# Mutating a nanobody against a Domibacillus OB-fold protein

Target, a bacterial OB-fold domain-containing protein from Domibacillus: MKKWIAAAAAAIVLSACSAEEEMVQSTFSEGTESIIEEPSEEELAEQMKEEAVPAKFTELNADEPPVGKKVAATGRVTEVIEPGLTGSFSLQAPDGTYVIMNATQTEVEINESVTVYGTVAVEKAKDGTPAINAVIVEK

Starting binder, a nanobody: QLQLVESGGGLVQAGGSLRLSCTASGSALYMGWFRQGPGKEREFVAVIHVFEGTTYYVDSVKGRFTISRDNAKNTLYLQMNSLKSEDTAVYYCAASRFSPDYFSYWGKGTRVTVSS

Modelled complex:
């Protein structure tokens, strides 16, 4: 499977204007990057788990949360906010409550204990609860 | 696993418009559009973050194309306005679970032909 590096997706991560141009040039640097095999889904999941740090409620609840930071949170599901595809749920961890935007293939039920891995969301939930865009849910 | 089905392609005159659709069977963090013109390699067109709605476009389509989602229908759209002959391509819907750098899920594509 060929390596696909989307310049625009990288620019979304690097919202600064000069970073966009550097990322586009890096994406179009052929040869060397075409030699590198594309990571498997399992390798991407392992990388997320290795890079994620424990979420800290006081940090994520701040006025300027660390958007895009890779975090992990363990807690109990206290509410299913949006069921089904592209759903969301509340996770009560020891240090506070998080809203989880569920980008995984794993659905959850109230009272399940789970660990989520993902990135800090740009916007908090409507009630001000900090949010995580989860790419892994482990039960 | 995650399946993507495009529709909405067709023949259109230069300056015209089309809207492409892509229905997804599961969740992803990023969804996007790529295209492959005759004799060319597949190239990036647009991407959207599924939850945050942040978008990015290749320079050649900025101001003419709009990527969007309908969350209730789990459907991705590409509104293509002011079409040019160089927009002629097979358009692919793509999705990524983890990273905007690697798209693991692809549709079969829908053909767009822009005639002079």
């Amino acid at each position: 499977m060929k390596k696909w590096i989307a310049a625009a997706a990288a620019a979304i991560v690097l919202s600064a204007c000069s970073a966009e141009e550097e990322m586009v040039q890096s994406t179009f640097s052929e040869g060397t990057e075409s030699i590198i095999e594309e990571p498997s889904e399992e390798e991407l999941a392992e990388q997320m788990k290795e890079e994620a740090v424990p979420a800290k409620f006081t940090e994520l609840n701040a006025d300027e949360p660390p958007v895009g930071k890779k975090v992990a949170a363990t807690g109990r599901v206290t509410e299913v906010i949006e069921p089904g595809l592209t759903g969301s749920f509340s996770l009560q961890a020891p240090d506070g409550t998080y809203v989880i935007m569920n980008a995984t293939q794993t659905e959850v039920e109230i009272n399940e204990s789970v660990t989520v891995y993902g990135t800090v969301a740009v916007e908090k939930a409507k009630d001000g609860t900090p949010a995580i865009n989860a790419v892994i849910v482990e039960k | 696993q995650l399946q993507l089905v495009e529709s909405g392609g067709g023949l259109v005159q230069a300056g015209g418009s089309l809207r492409l659709s892509c229905t997804a069977s599961g969740s992803a963090l990023y969804m996007g559009w790529f295209r492959q013109g005759p004799g060319k390699e597949r190239e990036f067109v647009a991407v959207i973050h599924v939850f945050e709605g942040t978008t990015y476009y290749v320079d050649s389509v900025k101001g003419r194309f709009t990527i969007s989602r309908d969350n209730a229908k789990n459907t991705l759209y590409l509104q293509m306005n002011s079409l040019k002959s160089e927009d002629t391509a097979v358009y692919y819907c793509a999705a990524s679970r983890f990273s905007p750098d690697y798209f693991s899920y692809w549709g079969k594509g829908t053909r767009v032909t822009v005639s002079s």

The target's site spans a hydrophobic N-terminal helix (Trp4 to Val13), an acidic and nonpolar stretch (Glu38 to Ala45), and strands and loops around Thr86, Ala103 and Val135. Both chains are numbered sequentially, without an antibody scheme. All structures and binding changes are computed predictions, not measurements.

## 1. L29K+P100L

Does L29K+P100L favour binding or disfavour it?

Prediction: It strongly disfavours it. Binder Leu29 rests against target Ala103 and Val135, whereas Lys29 forms a salt bridge with Glu20 and a hydrogen bond with Thr119. The binder shifts, its residue 100 trading target Val13 for Val24. The new polar contacts apparently cannot replace the original hydrophobic fit.

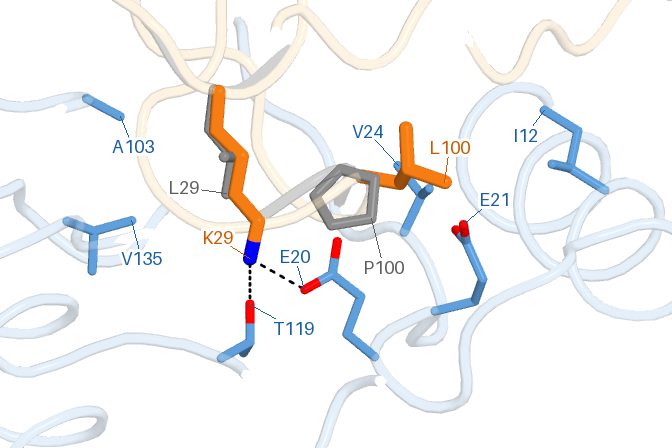
L29K+P100L near target Glu20, Val24 and Val135, with old side chains gray, new ones orange and target residues blue. Only one of the repeated predictions is pictured each time, with dashes for its possible hydrogen bonds; some don't hold up in repeat predictions, and the text doesn't count them.

## 2. L29F+D101L

Does L29F+D101L gain or lose affinity compared with the running best?

Prediction: It loses much affinity. Beforehand, binder Leu29 meets target Ala103 and Val135, while binder Asp101 only grazes the N-terminal helix. The variant cannot be placed reliably, so contacts cannot explain the loss.

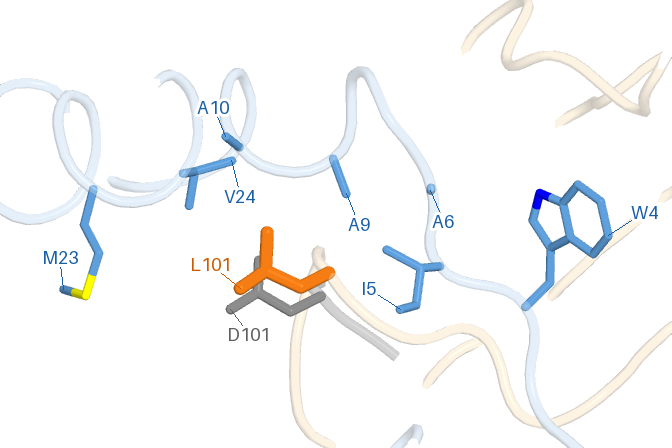
D101L beside target Trp4, Ile5 and Ala6.

## 3. S104N+Y105N

Is binding increased, decreased or unchanged by S104N+Y105N?

Prediction: Increased. Binder Ser104 hardly reaches target Glu41; in a shifted pose, Asn104 lies against it and hydrogen-bonds to the target's Pro39 backbone. Binder Asn105 keeps tyrosine's hydrogen bond to Glu41 without its packing. Compact amides may suit this polar edge, though neither is tested alone. This variant becomes the running best.

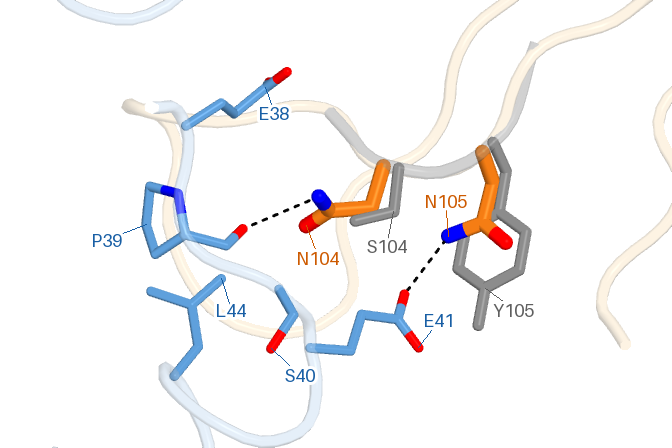
S104N+Y105N beside target Pro39 and Glu41.

## 4. H49N+T54S

After H49N+T54S, does the nanobody bind more or less avidly?

Prediction: Less avidly, it seems. Binder His49 brushes target Asn133, whereas Asn49 has no lasting partner, nor does residue 54 before or after. These contacts explain little.

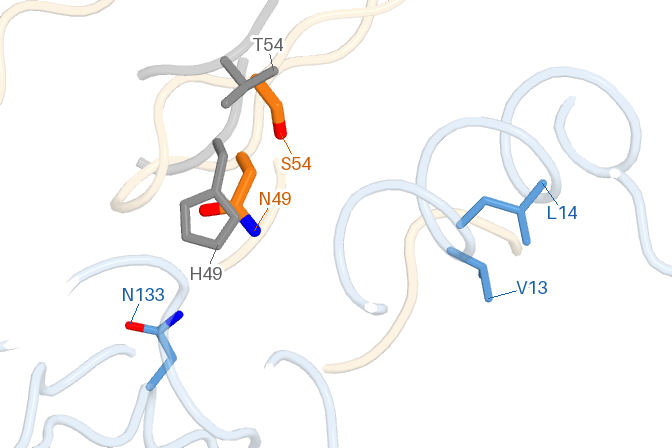
H49N+T54S with target Val13, Leu14 and Asn133.

## 5. S27K+N104T

Up, down or flat: where does S27K+N104T take binding?

Prediction: Down. Binder Lys27 loses serine's hydrogen bond to the target's Leu85 backbone. Binder Thr104 bonds to target Glu41 instead of the Pro39 backbone, while binder Asn105 releases Glu41. The lost backbone bonds may need side chains of just the right reach.

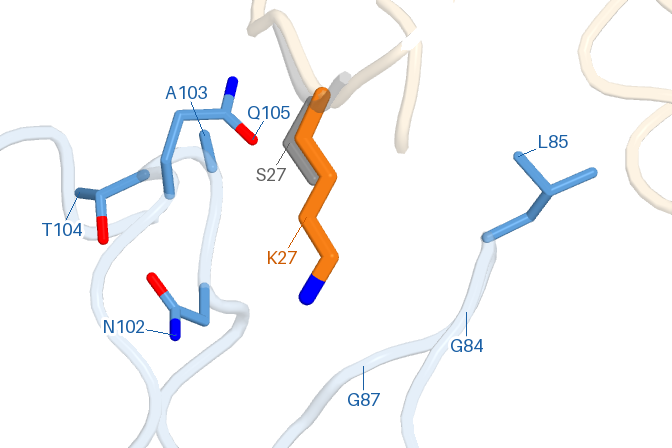
S27K near target Leu85, Ala103 and Gln105.

## 6. Y102R+N105Y

Is binding favoured or disfavoured by Y102R+N105Y?

Prediction: Strongly disfavoured. Binder Tyr102 lies across target Glu38, Pro39 and Leu44; Arg102 adds a hydrogen bond to Pro39's backbone but abandons Leu44. Binder Tyr105 regains packing against target Glu41, yet the pose shifts and binder Phe98 leaves target Ile136. Nonpolar coverage may matter more here than positive charge.

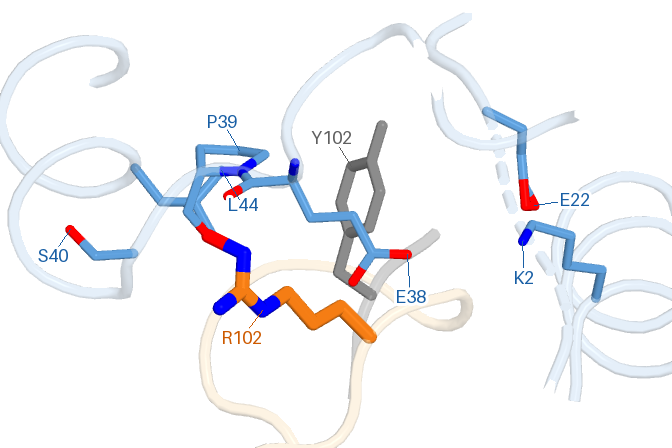
Y102R beside target Glu38, Pro39 and Leu44.

## 7. F98N+Y102V

Against the running best, does F98N+Y102V gain or lose affinity?

Prediction: It loses affinity heavily. Binder Phe98 normally nestles among target Glu41, Leu44, Ala45, Val135 and Ile136, sharing Leu44 with binder Tyr102. With both rings gone, no dependable arrangement emerges. The smaller replacements probably cannot cover this largely hydrophobic surface.

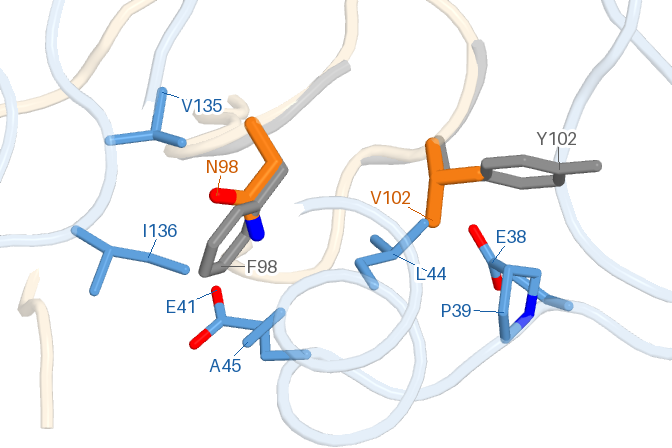
F98N+Y102V laid onto the earlier pose, near target Pro39, Leu44 and Ile136.

## 8. T54L+R97L

Should binding after T54L+R97L be classed as increased, decreased or unchanged?

Prediction: Essentially unchanged. Binder Arg97's salt bridge with target Glu41 gives way to Leu97 contacts with target Ala103 and Val135, while binder Leu54 merely skims target Val122. Hydrophobic burial may offset the lost charge pair. Neither mutation is kept.

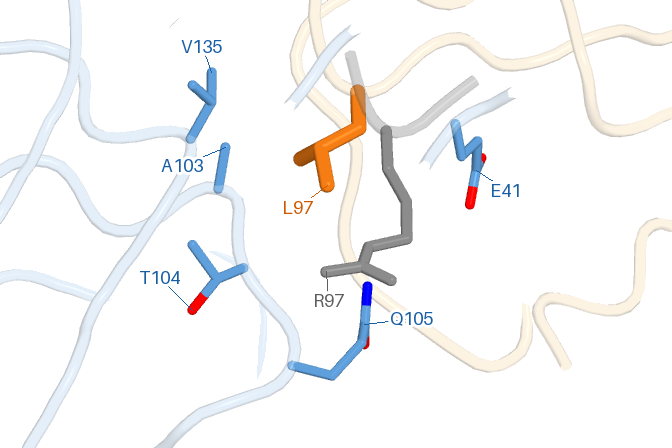
R97L among target Glu41, Ala103 and Val135.

## 9. H49N+N105Y

Does H49N+N105Y make binding more or less avid?

Prediction: Less avid, apparently. Binder residue 49 stays marginally in touch with target Asn133, and binder Tyr105 keeps the hydrogen bond to target Glu41 while adding packing. The contacts offer no clear cause, though both variants containing H49N fare worse.

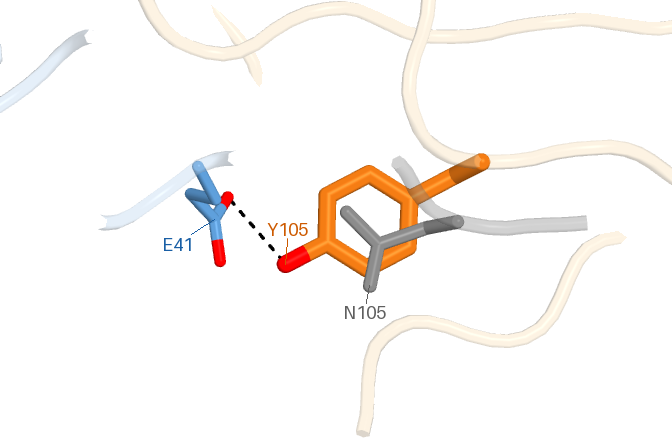
N105Y beside target Glu41.

## 10. P100M+Y102E

Is binding up, down or flat with P100M+Y102E?

Prediction: Sharply down. In an altered pose, binder Met100 reaches target Ile5, where proline had no steady partner. Binder Glu102 retains target Pro39 and Leu44 and pairs with Lys3, but sits close to Glu38. Repulsion between like charges and loss of the ring plausibly outweigh the gains.

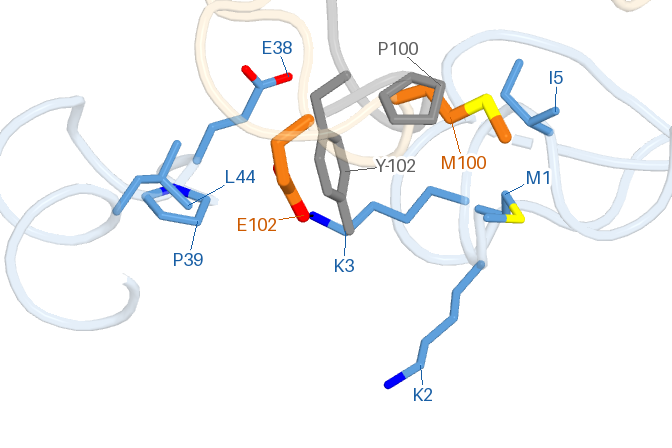
P100M+Y102E near target Lys3, Ile5 and Glu38.

## 11. L29W+F98G

Does L29W+F98G favour or disfavour binding?

Prediction: It greatly disfavours it. Glycine removes the binder's Phe98 ring, which bridges target Leu44 and Ile136, while bulky tryptophan replaces binder Leu29 beside target Ala103. The resulting placement is uncertain, so an emptied hydrophobic patch is only a plausible explanation.

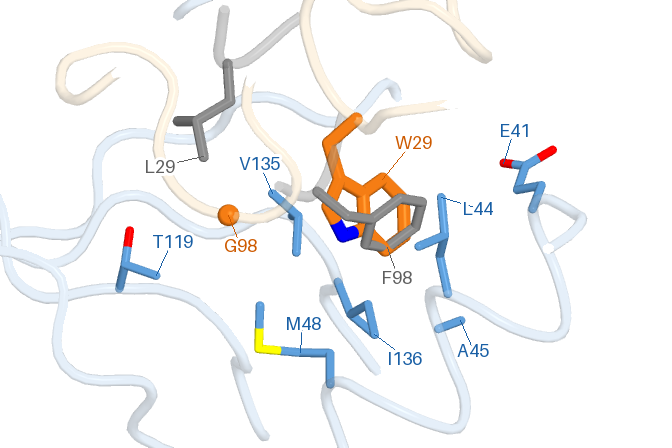
L29W+F98G with target Leu44, Val135 and Ile136.

## 12. Y102R+F103M

Is affinity gained or lost with Y102R+F103M?

Prediction: Lost. Binder residue 102 leaves target Glu38, Pro39 and Leu44 to hydrogen-bond with Ser26; binder residue 103 still only grazes target Glu38. As the pose changes, binder Asn104 loses target Pro39 and Glu41. This again suggests that the tyrosine helps seat the loop.

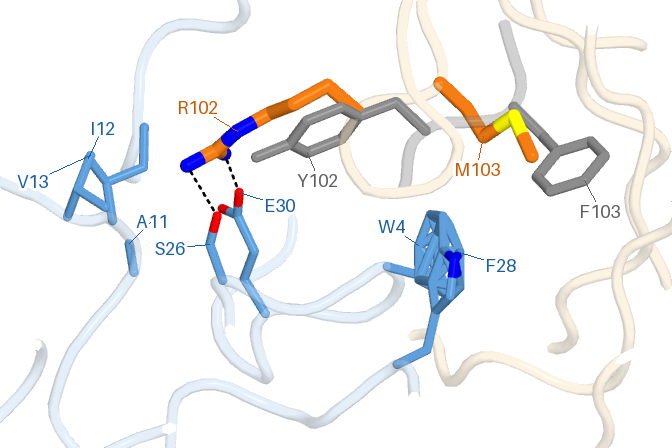
Y102R+F103M with target Ser26, Phe28 and Glu30.

## 13. Y30V+N105Y

Does Y30V+N105Y leave binding increased, decreased or unchanged?

Prediction: Decreased. Binder residue 30 has no persistent target contact in either form. Binder Tyr105 keeps the bond to target Glu41 and leans against it, while binder Asn104 loses its packing there. The ring may crowd its neighbour, or Y30V may act indirectly.

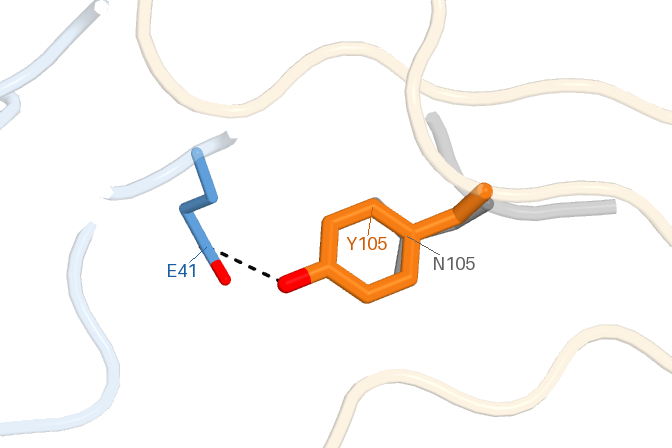
N105Y next to target Glu41.

## 14. F51H+D101M

After F51H+D101M, is the target bound more or less avidly?

Prediction: More avidly, it seems. Binder His51 preserves phenylalanine's contacts with target Thr86, Met101, Asn102 and Ala103, adding a hydrogen bond to Asn102's backbone. The binder's own Met101 reaches target Ala9, where aspartate had no regular partner, and binder Ser27 gains bonds to target Thr86 and Asn102. A compact polar ring, added helix contact or both could be responsible. This variant becomes the running best.

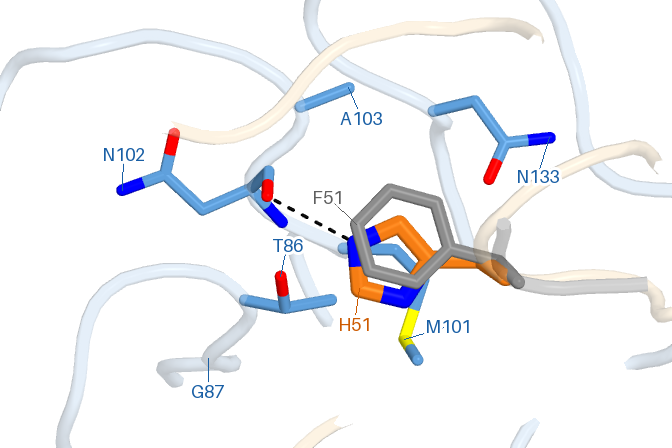
F51H among target Thr86, Met101, Asn102 and Ala103.

## 15. V50W+H51Y

Up, down or flat: how does V50W+H51Y affect binding?

Prediction: Far down. Binder Trp50 presses on target Thr86, which valine scarcely reached. Binder Tyr51 keeps the bond to target Asn102's backbone but loses packing there. The binder moves, and its Ser27 loses the bonds to target Thr86 and Asn102, suggesting too much added bulk.

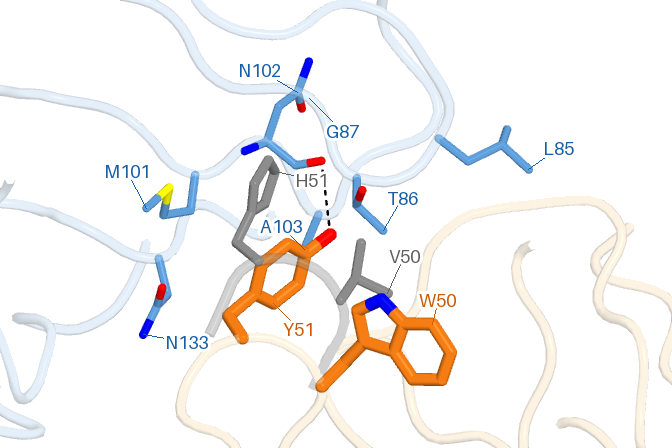
V50W+H51Y near target Thr86 and Asn102.

## What this target wants

The best design carries F51H+D101M+S104N+Y105N and is predicted to bind better than the start, with moderate confidence in its interface.

Final sequence: QLQLVESGGGLVQAGGSLRLSCTASGSALYMGWFRQGPGKEREFVAVIHVHEGTTYYVDSVKGRFTISRDNAKNTLYLQMNSLKSEDTAVYYCAASRFSPMYFNNWGKGTRVTVSS

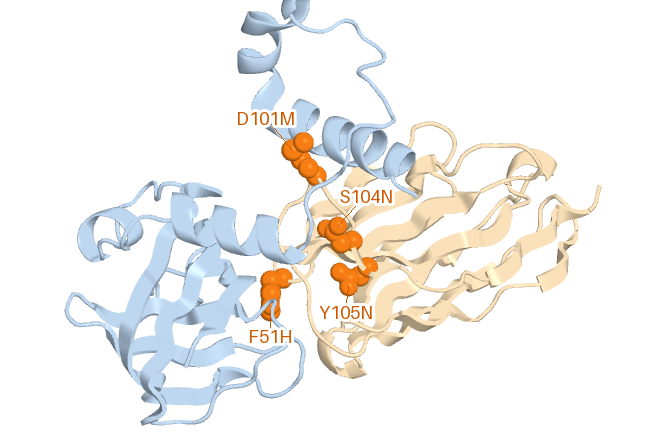
The final complex, with the target pale blue, the binder pale orange and side chains differing from the start as orange spheres.

Because mutations come in pairs, individual preferences remain inferences. The predictions favour an aromatic core: binder Phe98 across target Leu44, Val135 and Ile136, and binder Tyr102 over target Pro39 and Leu44. A medium-sized hydrophobe, binder Leu29, supports it at target Val135, while binder Met101 meets the N-terminal helix.

Around that core, they favour compact hydrogen-bonding side chains: binder Ser27 and His51 facing target Thr86 and Asn102, and binder Asn104 and Asn105 facing target Pro39 and Glu41. Binder His49 seems worth keeping, whereas position 97 appears to accept arginine or leucine.

They argue against removing the binder's ring at 98, placing either charge at 102, putting lysine at 27 or 29, and adding aromatic bulk at 29, 50–51 or 105.